Editing a minibinder against Veillonella citrate lyase holo-[acyl-carrier protein] synthase

The target is citrate lyase holo-[acyl-carrier protein] synthase from Veillonella: MSYTIDFKTLLTRLNEGTQVELNDMMRCREHRAMLQNVLFEKYHAPLLSFTLNIPGPIKNNSLLSDIFYIGIKSINAIFNNHQIHILQEHYSNEITGNEYICAFDGNADDVKNEAITLENTHPLGRLFDIDIIDPKGHKLSRQQYRSCLICNKQAQDCARNRTHSIEEMQLAILKLIKESNLIVFK

The starting binder is: QKLSKKEQLFHMRRRLESMVEETDHPGDKQMFQDLQKFLQKVEDAGDKDEALFQKLRKEVFWTYLV

Predicted complex (target, then binder):
């Protein structure tokens, strides 16, 4: 049924798709902010926002979509396990990446703690970027910073200092994807 | 639609403001604040320094790539 996907195949699939430009990312950010405000004004309930954290200018392709929906399955499991109802949800599938946002009927802090656990422990969790906005409109923060995939320093320090190239970061995530054994090649 | 230079500066400024607010790590917060200062320098130059504007665009774009 399945066989080991090789590194060359993963690299090729990671680099398929449209390279984004700065204007694409600025428009994406504006649309996300607008949608977030609409859901907040309608429900005054916590929001969950999910994207992938992928280095480089390719933000969407079939490989990344597969990874995104693995993350969606895990988020749905959190909601189901806590008996949380989704009030309204949206999916977006643009060159800037797949995105998910929902308003939900549950405790924002509890879901944030579950999201942090998911990001820390899921085999692909380093690629997940799950934000919780509380009913007052404040984004809940992590208590601890994430480690760099390459050198075990803080990830943001490596980015700020340009310690690693985009290619090095891409190779690190390919290793993570391959070692997860969650991507099936038929 | 193409974005004007003014529109691009507005959107970049909004992103940098959001990142400063959302970022708790002091070093990362300082990086975004430094980019805010760079953006102000570009605005002060107006249309006189296109290379400076393009450098700002590259630096802001990098924050989306990493």
């Amino acid at each position: 049924m399945s066989y080991t996907i090789d590194f060359k195949t993963l690299l090729t699939r990671l680099n398929e798709g449209t390279q984004v430009e700065l204007n694409d990312m600025m428009r994406c950010r504006e649309h996300r902010a607008m949608l977030q405000n609409v859901l907040f004004e309608k429900y005054h309930a916590p929001l969950l926002s999910f994207t992938l954290n992928i280095p480089g200018p390719i933000k969407n392709n079939s490989l990344l979509s597969d990874i995104f929906y693995i993350g969606i399955k895990s988020i749905n499991a959190i909601f189901n396990n806590h008996q949380i109802h989704i009030l309204q949800e949206h999916y977006s599938n643009e060159i800037t990446g797949n995105e998910y946002i929902c308003a939900f009927d549950g405790n924002a802090d509890d879901v944030k703690n579950e999201a942090i656990t998911l990001e820390n422990t899921h085999p692909l969790g380093r690629l997940f970027d799950i934000d919780i906005i509380d009913p007052k409109g404040h984004k809940l923060s992590r208590q601890q910073y994430r480690s760099c995939l390459i050198c075990n320093k803080q990830a943001q320090d490596c980015a700020r200092n340009r310690t690693h190239s985009i290619e090095e970061m891409q190779l690190a995530i390919l290793k993570l994807i391959k070692e997860s054994n969650l991507i099936v090649f038929k | 639609q193409k974005l004007s230079k003014k529109e691009q500066l507005f959107h970049m400024r909004r992103r940098l403001e959001s990142m400063v607010e959302e970022t708790d790590h002091p070093g990362d917060k300082q990086m975004f604040q430094d980019l805010q200062k760079f953006l102000q320098k570009v605005e002060d130059a107006g249309d006189k320094d296109e290379a400076l504007f393009q450098k700002l665009r590259k630096e802001v774009f990098w924050t989306y790539l990493v």

All structures and outcomes here are computed predictions, not measurements.

Binder Gln1, in a loop, grazes target Arg27. Is it fair to claim that p.Gln1Ser improves predicted binding? No, it is about equal, and the starting design remains the running best. Serine grazes the same residue, suggesting that this contact matters little.

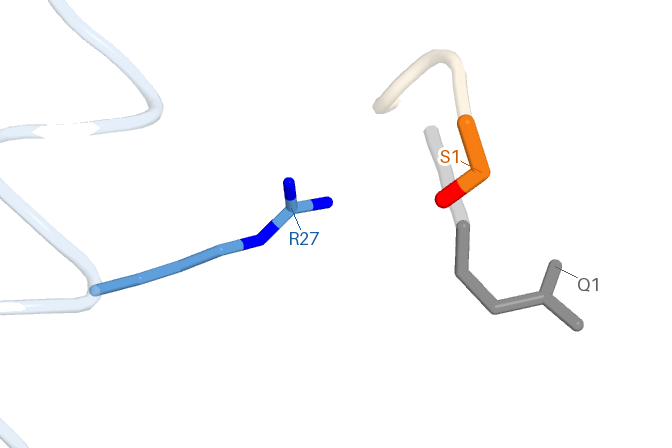
The p.Gln1Ser edit beside target Arg27, with the old side chain gray, the new one orange and the target blue. Throughout, dashed lines are the polar contacts of just the one model drawn; the discussion ignores those that don't recur across predictions.

In binder helix 3, Arg57 rests against target Leu22, Glu59 forms a salt bridge with target Arg162, and Phe61 covers target Val20, Glu21 and Leu22. Can p.Arg57Ala + p.Glu59Thr + p.Phe61Tyr out-bind the running best? No, it is predicted to fall far short. No reliable pose emerges. Lost packing and charge pairing may both contribute.

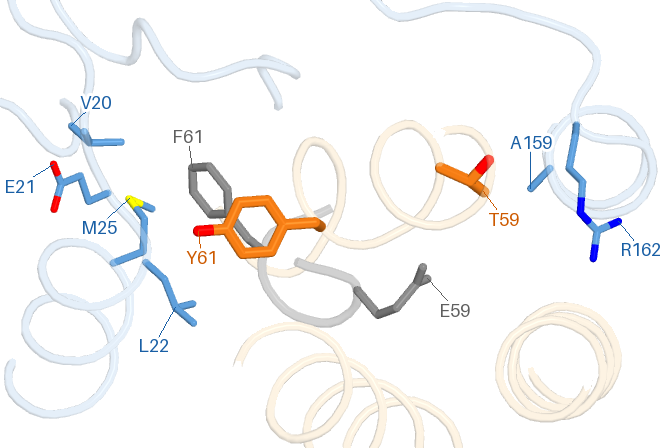
The p.Phe61Tyr + p.Glu59Thr edits with target Val20, Glu21, Leu22, Met25, Ala159 and Arg162.

Binder Ser18 hydrogen-bonds to target Arg29, binder His25 contacts target Tyr145 and Gln154, and binder Tyr64 lies against target Leu22 and Met25, with a backbone hydrogen bond to target Lys59. Is predicted binding stronger or weaker with p.Ser18Asp + p.His25Asn + p.Tyr64Trp? Far stronger, and this becomes the running best.

In helix 1, Asp18 forms a salt bridge with target Arg29. In the loop, Asn25 meets target Tyr145 and Gln156, and binder Asp24 now engages that tyrosine too. In helix 3, Trp64 keeps the old contacts and adds target Met26. Charge pairing and a broader ring plausibly help, but no edit can be credited alone.

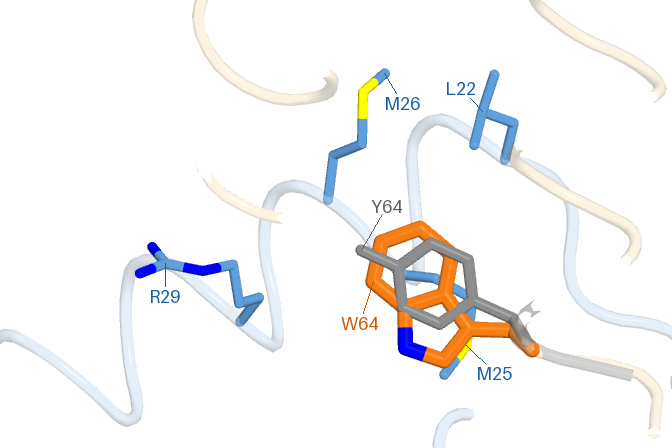
The p.Tyr64Trp edit with target Leu22, Met25, Met26 and Arg29.

Binder Glu22, in helix 1, lies along target Lys139 and pairs with its charge. The claim is that p.Glu22Trp beats the running best: agree or disagree? Disagree; predicted binding is about equal, so the edit is dropped. Tryptophan still touches the lysine, perhaps well enough to offset the lost salt bridge.

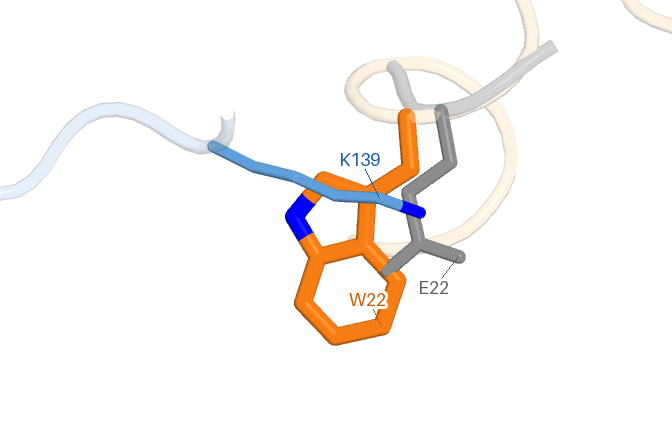
The p.Glu22Trp edit with target Lys139.

Binder Arg57 leans on target Leu22. Can p.Arg57Gly out-bind the running best? No, predicted binding is far weaker, with no dependable pose. Glycine removes the side chain and may also loosen helix 3.

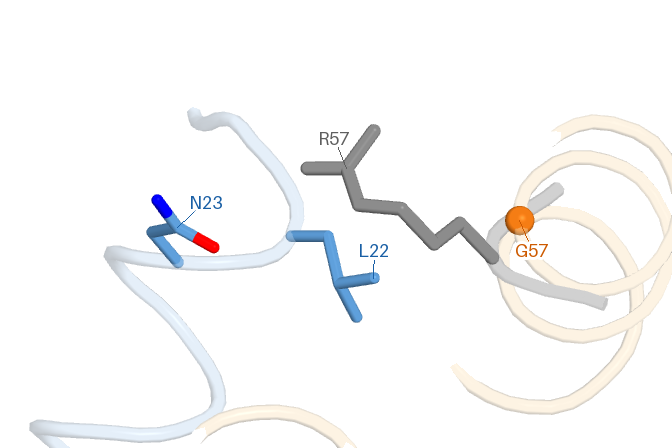
The p.Arg57Gly edit, laid onto the earlier pose, with target Leu22 and Asn23.

Binder Glu59 pairs with target Arg162, binder Leu65 nestles against target Gly56, Pro57 and Ile166, and the binder's terminal Val66 touches target Met169. Which word fits p.Glu59Trp + p.Leu65Asn + p.Val66Ser, stronger or weaker? Weaker by far, in the prediction. The binder cannot be placed reliably, possibly because a salt bridge disappears while two nonpolar side chains turn polar.

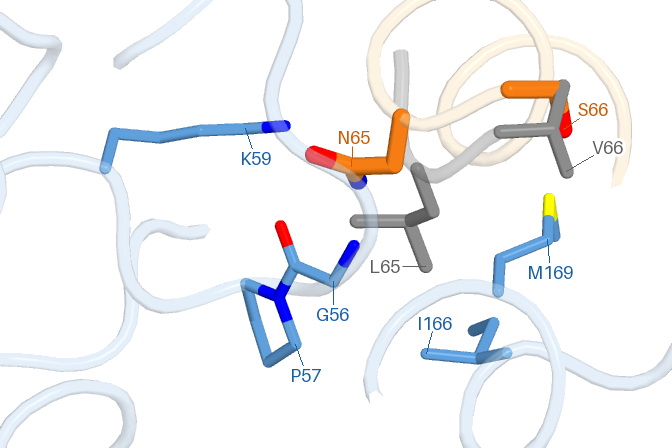
The p.Leu65Asn + p.Val66Ser edits, laid onto the earlier pose, with target Gly56, Pro57, Lys59, Ile166 and Met169.

Besides its packing, binder Leu65 in helix 3 shares a backbone hydrogen bond with target Gly56. Suppose p.Leu65Phe is claimed to beat the running best: do you agree? Disagree; it is predicted to bind far worse. Phenylalanine keeps the same partners, so the local contacts do not explain the drop. Binder Glu22 and Asn25 lose packing against target Lys139 and Gln156, respectively, hinting that the ring shifts the binder.

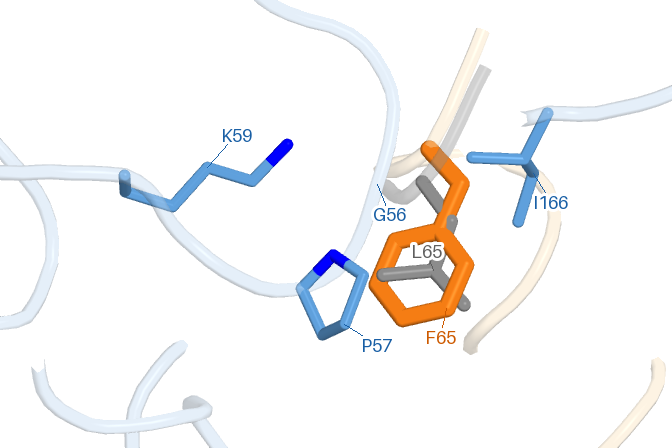
The p.Leu65Phe edit with target Gly56, Pro57, Lys59 and Ile166.

Binder Arg14, in helix 1, sits near the like charge of target Arg29, binder Glu22 pairs with target Lys139, and binder Leu65 touches target Gly56, Pro57 and Ile166. Can p.Arg14Ile + p.Glu22Asp + p.Leu65Ile out-bind the running best? No, its predicted binding falls short. Ile14 packs against target Arg29 and Asp22 keeps the salt bridge, but Ile65 misses target Pro57 and binder Asp24 lets go of target Tyr145. Those losses may outweigh any relief from repulsion.

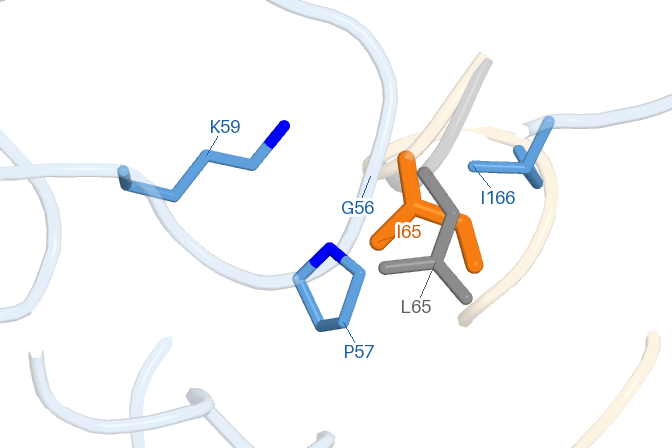
The p.Leu65Ile edit with target Gly56, Pro57, Lys59 and Ile166.

Binder Arg57 lies against target Leu22. Is modelled binding stronger or weaker with p.Arg57Met? Much weaker. Methionine still reaches the leucine, but the pose changes, suggesting that arginine's charged tip supplies something a nonpolar chain cannot.

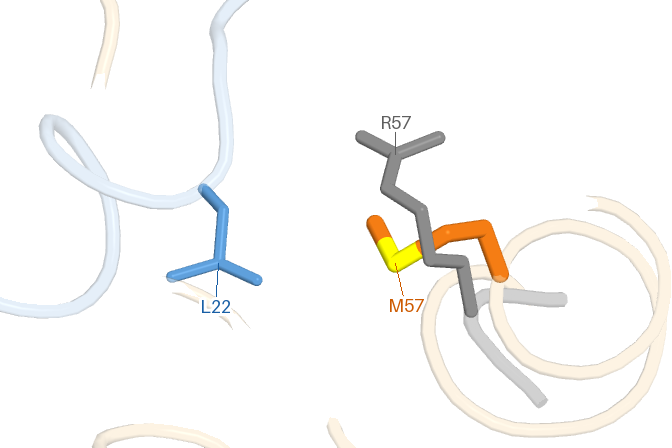
The p.Arg57Met edit with target Leu22, the old binder laid onto the new pose.

Target Leu22 meets binder Met12 in helix 1, binder Arg57 and, faintly, binder Val60 in helix 3. Would you agree that p.Met12Leu + p.Arg57Met + p.Val60Thr beats the running best? Disagree; predicted binding is far worse, with no trustworthy pose. The Arg57 edit is damaging alone and could account for this.

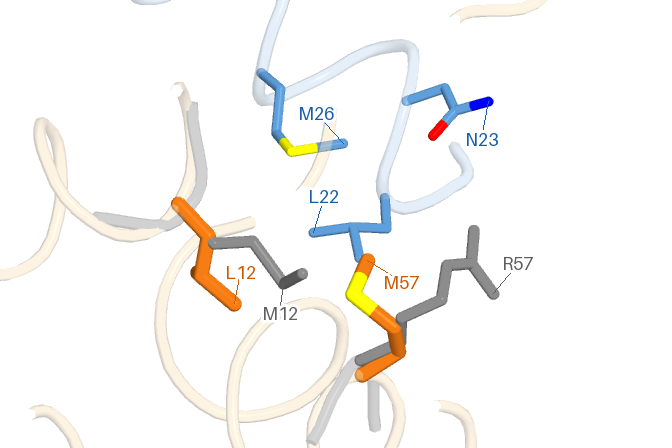
The p.Met12Leu + p.Arg57Met edits, laid onto the earlier pose, with target Leu22, Asn23 and Met26.

Binder Leu3, Arg57 and Trp62 touch target Asn23, Leu22 and Arg162, respectively. Can p.Leu3Thr + p.Arg57Leu + p.Trp62Phe out-bind the running best? No, it falls far short in the prediction, and its placement is uncertain. Losing Arg57 is again a likely cause, though the smaller side chains at 3 and 62 may add to it.

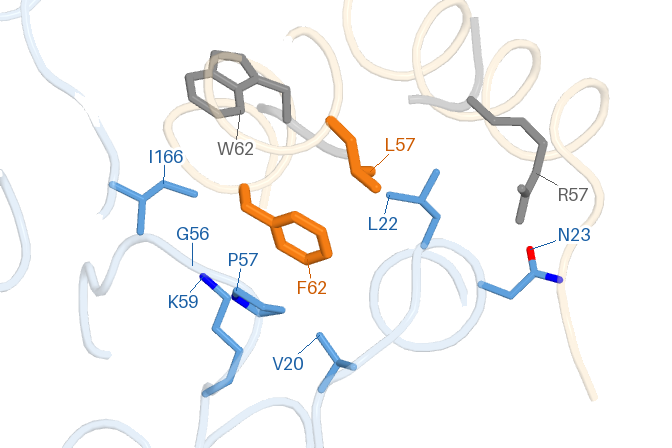
The p.Trp62Phe + p.Arg57Leu edits with target Val20, Leu22, Asn23, Gly56, Pro57, Lys59 and Ile166.

In binder helix 1, Gln8 and His11 touch target Met26, and His11 also reaches target Glu30. In binder helix 2, Gly27 skims target Arg160. Is p.Gln8His + p.His11Tyr + p.Gly27Tyr expected to be stronger or weaker? Far weaker, with no convincing pose. The added bulk may crowd the interface.

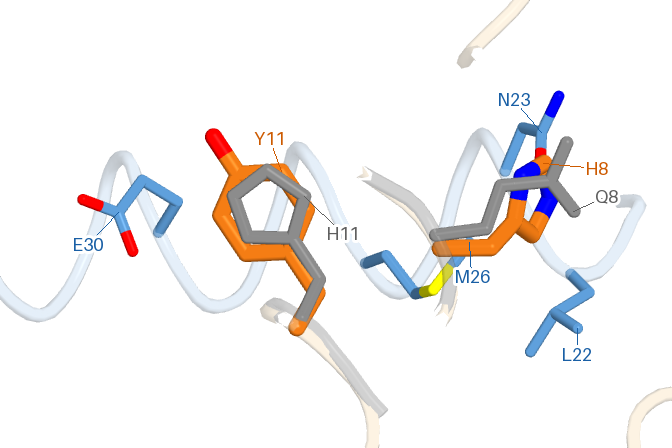
The p.His11Tyr + p.Gln8His edits, laid onto the earlier pose, with target Leu22, Asn23, Met26 and Glu30.

Binder Leu3 meets target Asn23, while binder Leu65 and Val66 cover target Gly56, Pro57, Ile166 and Met169. The claim is that p.Leu3Thr + p.Leu65Phe + p.Val66Ile beats the running best: agree or disagree? Disagree; computed binding is far worse, and the pose is unresolved. Phe65, already costly alone, is the likely cause.

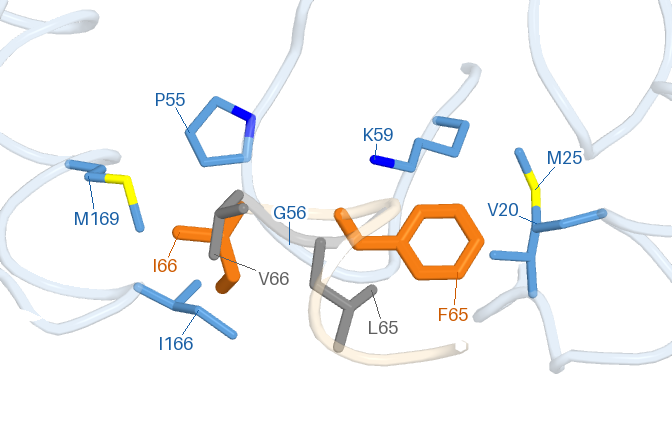
The p.Leu65Phe + p.Val66Ile edits, laid onto the earlier pose, with target Val20, Met25, Pro55, Gly56, Lys59, Ile166 and Met169.

Binder His11 rests on target Met26 and Glu30. Can p.His11Leu out-bind the running best? Yes, it is predicted to, and it becomes the running best. Leucine keeps both contacts, and binder Leu3, Met12 and Arg14 gain packing against target Arg27, Met26 and Glu30, respectively, though binder Asn25 leaves target Gln156. A nonpolar, helix-friendly side chain probably seats helix 1 better against the target's methionine.

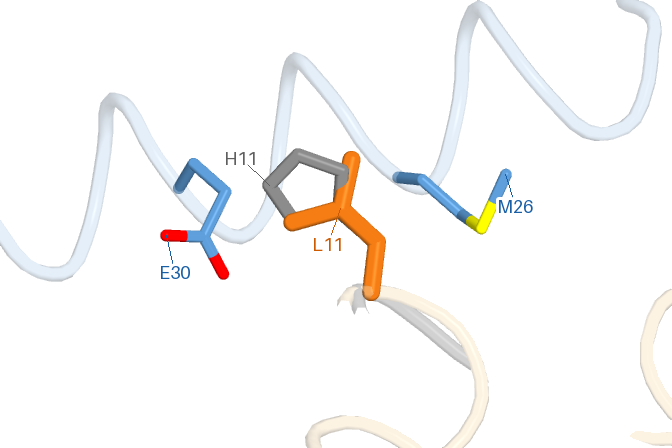
The p.His11Leu edit with target Met26 and Glu30.

Binder Asp18 and Asp28 form salt bridges with target Arg29 and Arg160, respectively. Binder Arg57 touches target Leu22 and now hydrogen-bonds to target Asn23. Is predicted binding stronger or weaker with p.Asp18His + p.Asp28His + p.Arg57Tyr? Far weaker. No credible pose remains, plausibly because three charged anchors go at once.

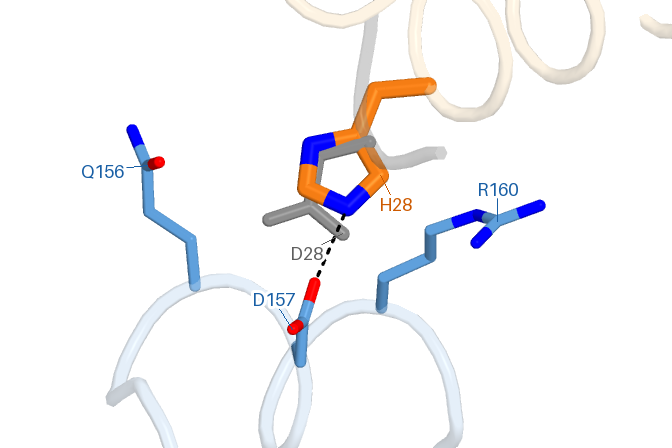
The p.Asp28His edit with target Gln156, Asp157 and Arg160.

Binder Leu11 touches target Met26 and Glu30, and binder Thr23, in a loop, brushes target Gln156. Binder Asp28, in helix 2, contacts target Gln156 and Arg160, near the like charge of target Asp157. Do you agree that p.Leu11Ala + p.Thr23Asp + p.Asp28Met beats the running best? Disagree; it is predicted to bind worse. Ala11 misses target Glu30, binder Leu3 and Met12 lose contacts, and Met28 keeps the packing without the salt bridge. Asp23 stays marginal. The losses seem to outweigh new contacts from binder Asn25 and Trp64.

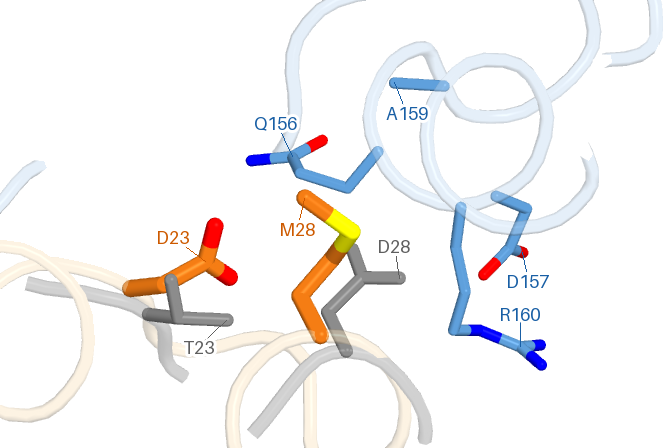
The p.Asp28Met + p.Thr23Asp edits with target Gln156, Asp157, Ala159 and Arg160.

Binder Leu3 touches target Asn23 and Arg27, binder Gly27 grazes target Arg160, and binder Trp64 covers target Leu22, Met25 and Met26. Can p.Leu3Val + p.Gly27Arg + p.Trp64His out-bind the running best? No, predicted binding falls far short, with no reliable placement. Histidine may cover the nonpolar patch poorly, and the new arginine may repel target Arg160.

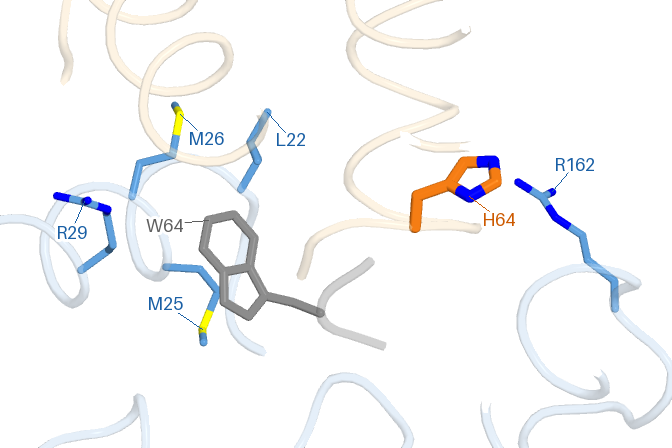
The p.Trp64His edit, laid onto the earlier pose, with target Leu22, Met25, Met26, Arg29 and Arg162.

The best design overall carries p.His11Leu + p.Ser18Asp + p.His25Asn + p.Tyr64Trp. Its interface is confidently modelled, and it is predicted to bind far better than the start: QKLSKKEQLFLMRRRLEDMVEETDNPGDKQMFQDLQKFLQKVEDAGDKDEALFQKLRKEVFWTWLV

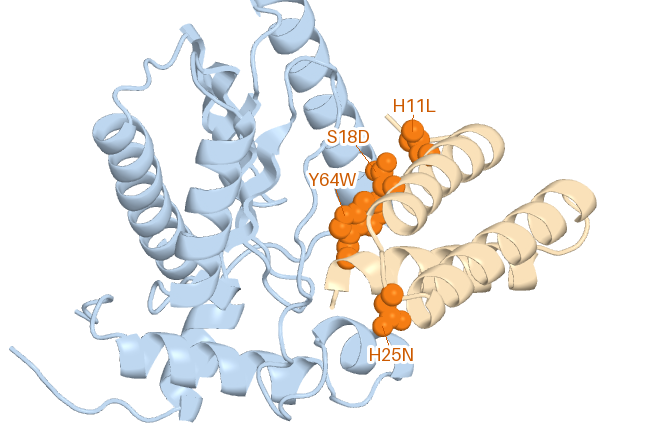
The final complex, with the target pale blue, the binder pale orange and the changed side chains as orange spheres.

The predictions favor nonpolar cover for target Leu22, Met25 and Met26, supplied by binder Leu11, Met12, Phe61 and Trp64. Around it, they favor acidic binder residues at 18, 28 and 59, facing target Arg29, Arg160 and Arg162, and a loop that engages target Tyr145. Of the retained edits, only Leu11 shows its benefit in isolation. Binder positions 1 and 22 tolerate the single edits tried.

They also favor keeping binder Arg57 against target Leu22 and Asn23, and binder Leu65 against target Gly56, Pro57 and Ile166, since every variant replacing either fares worse. On the weaker evidence of combined edits, they discourage bulk at binder position 27, smaller side chains at 11 and 64, and polar ones at 65 and 66.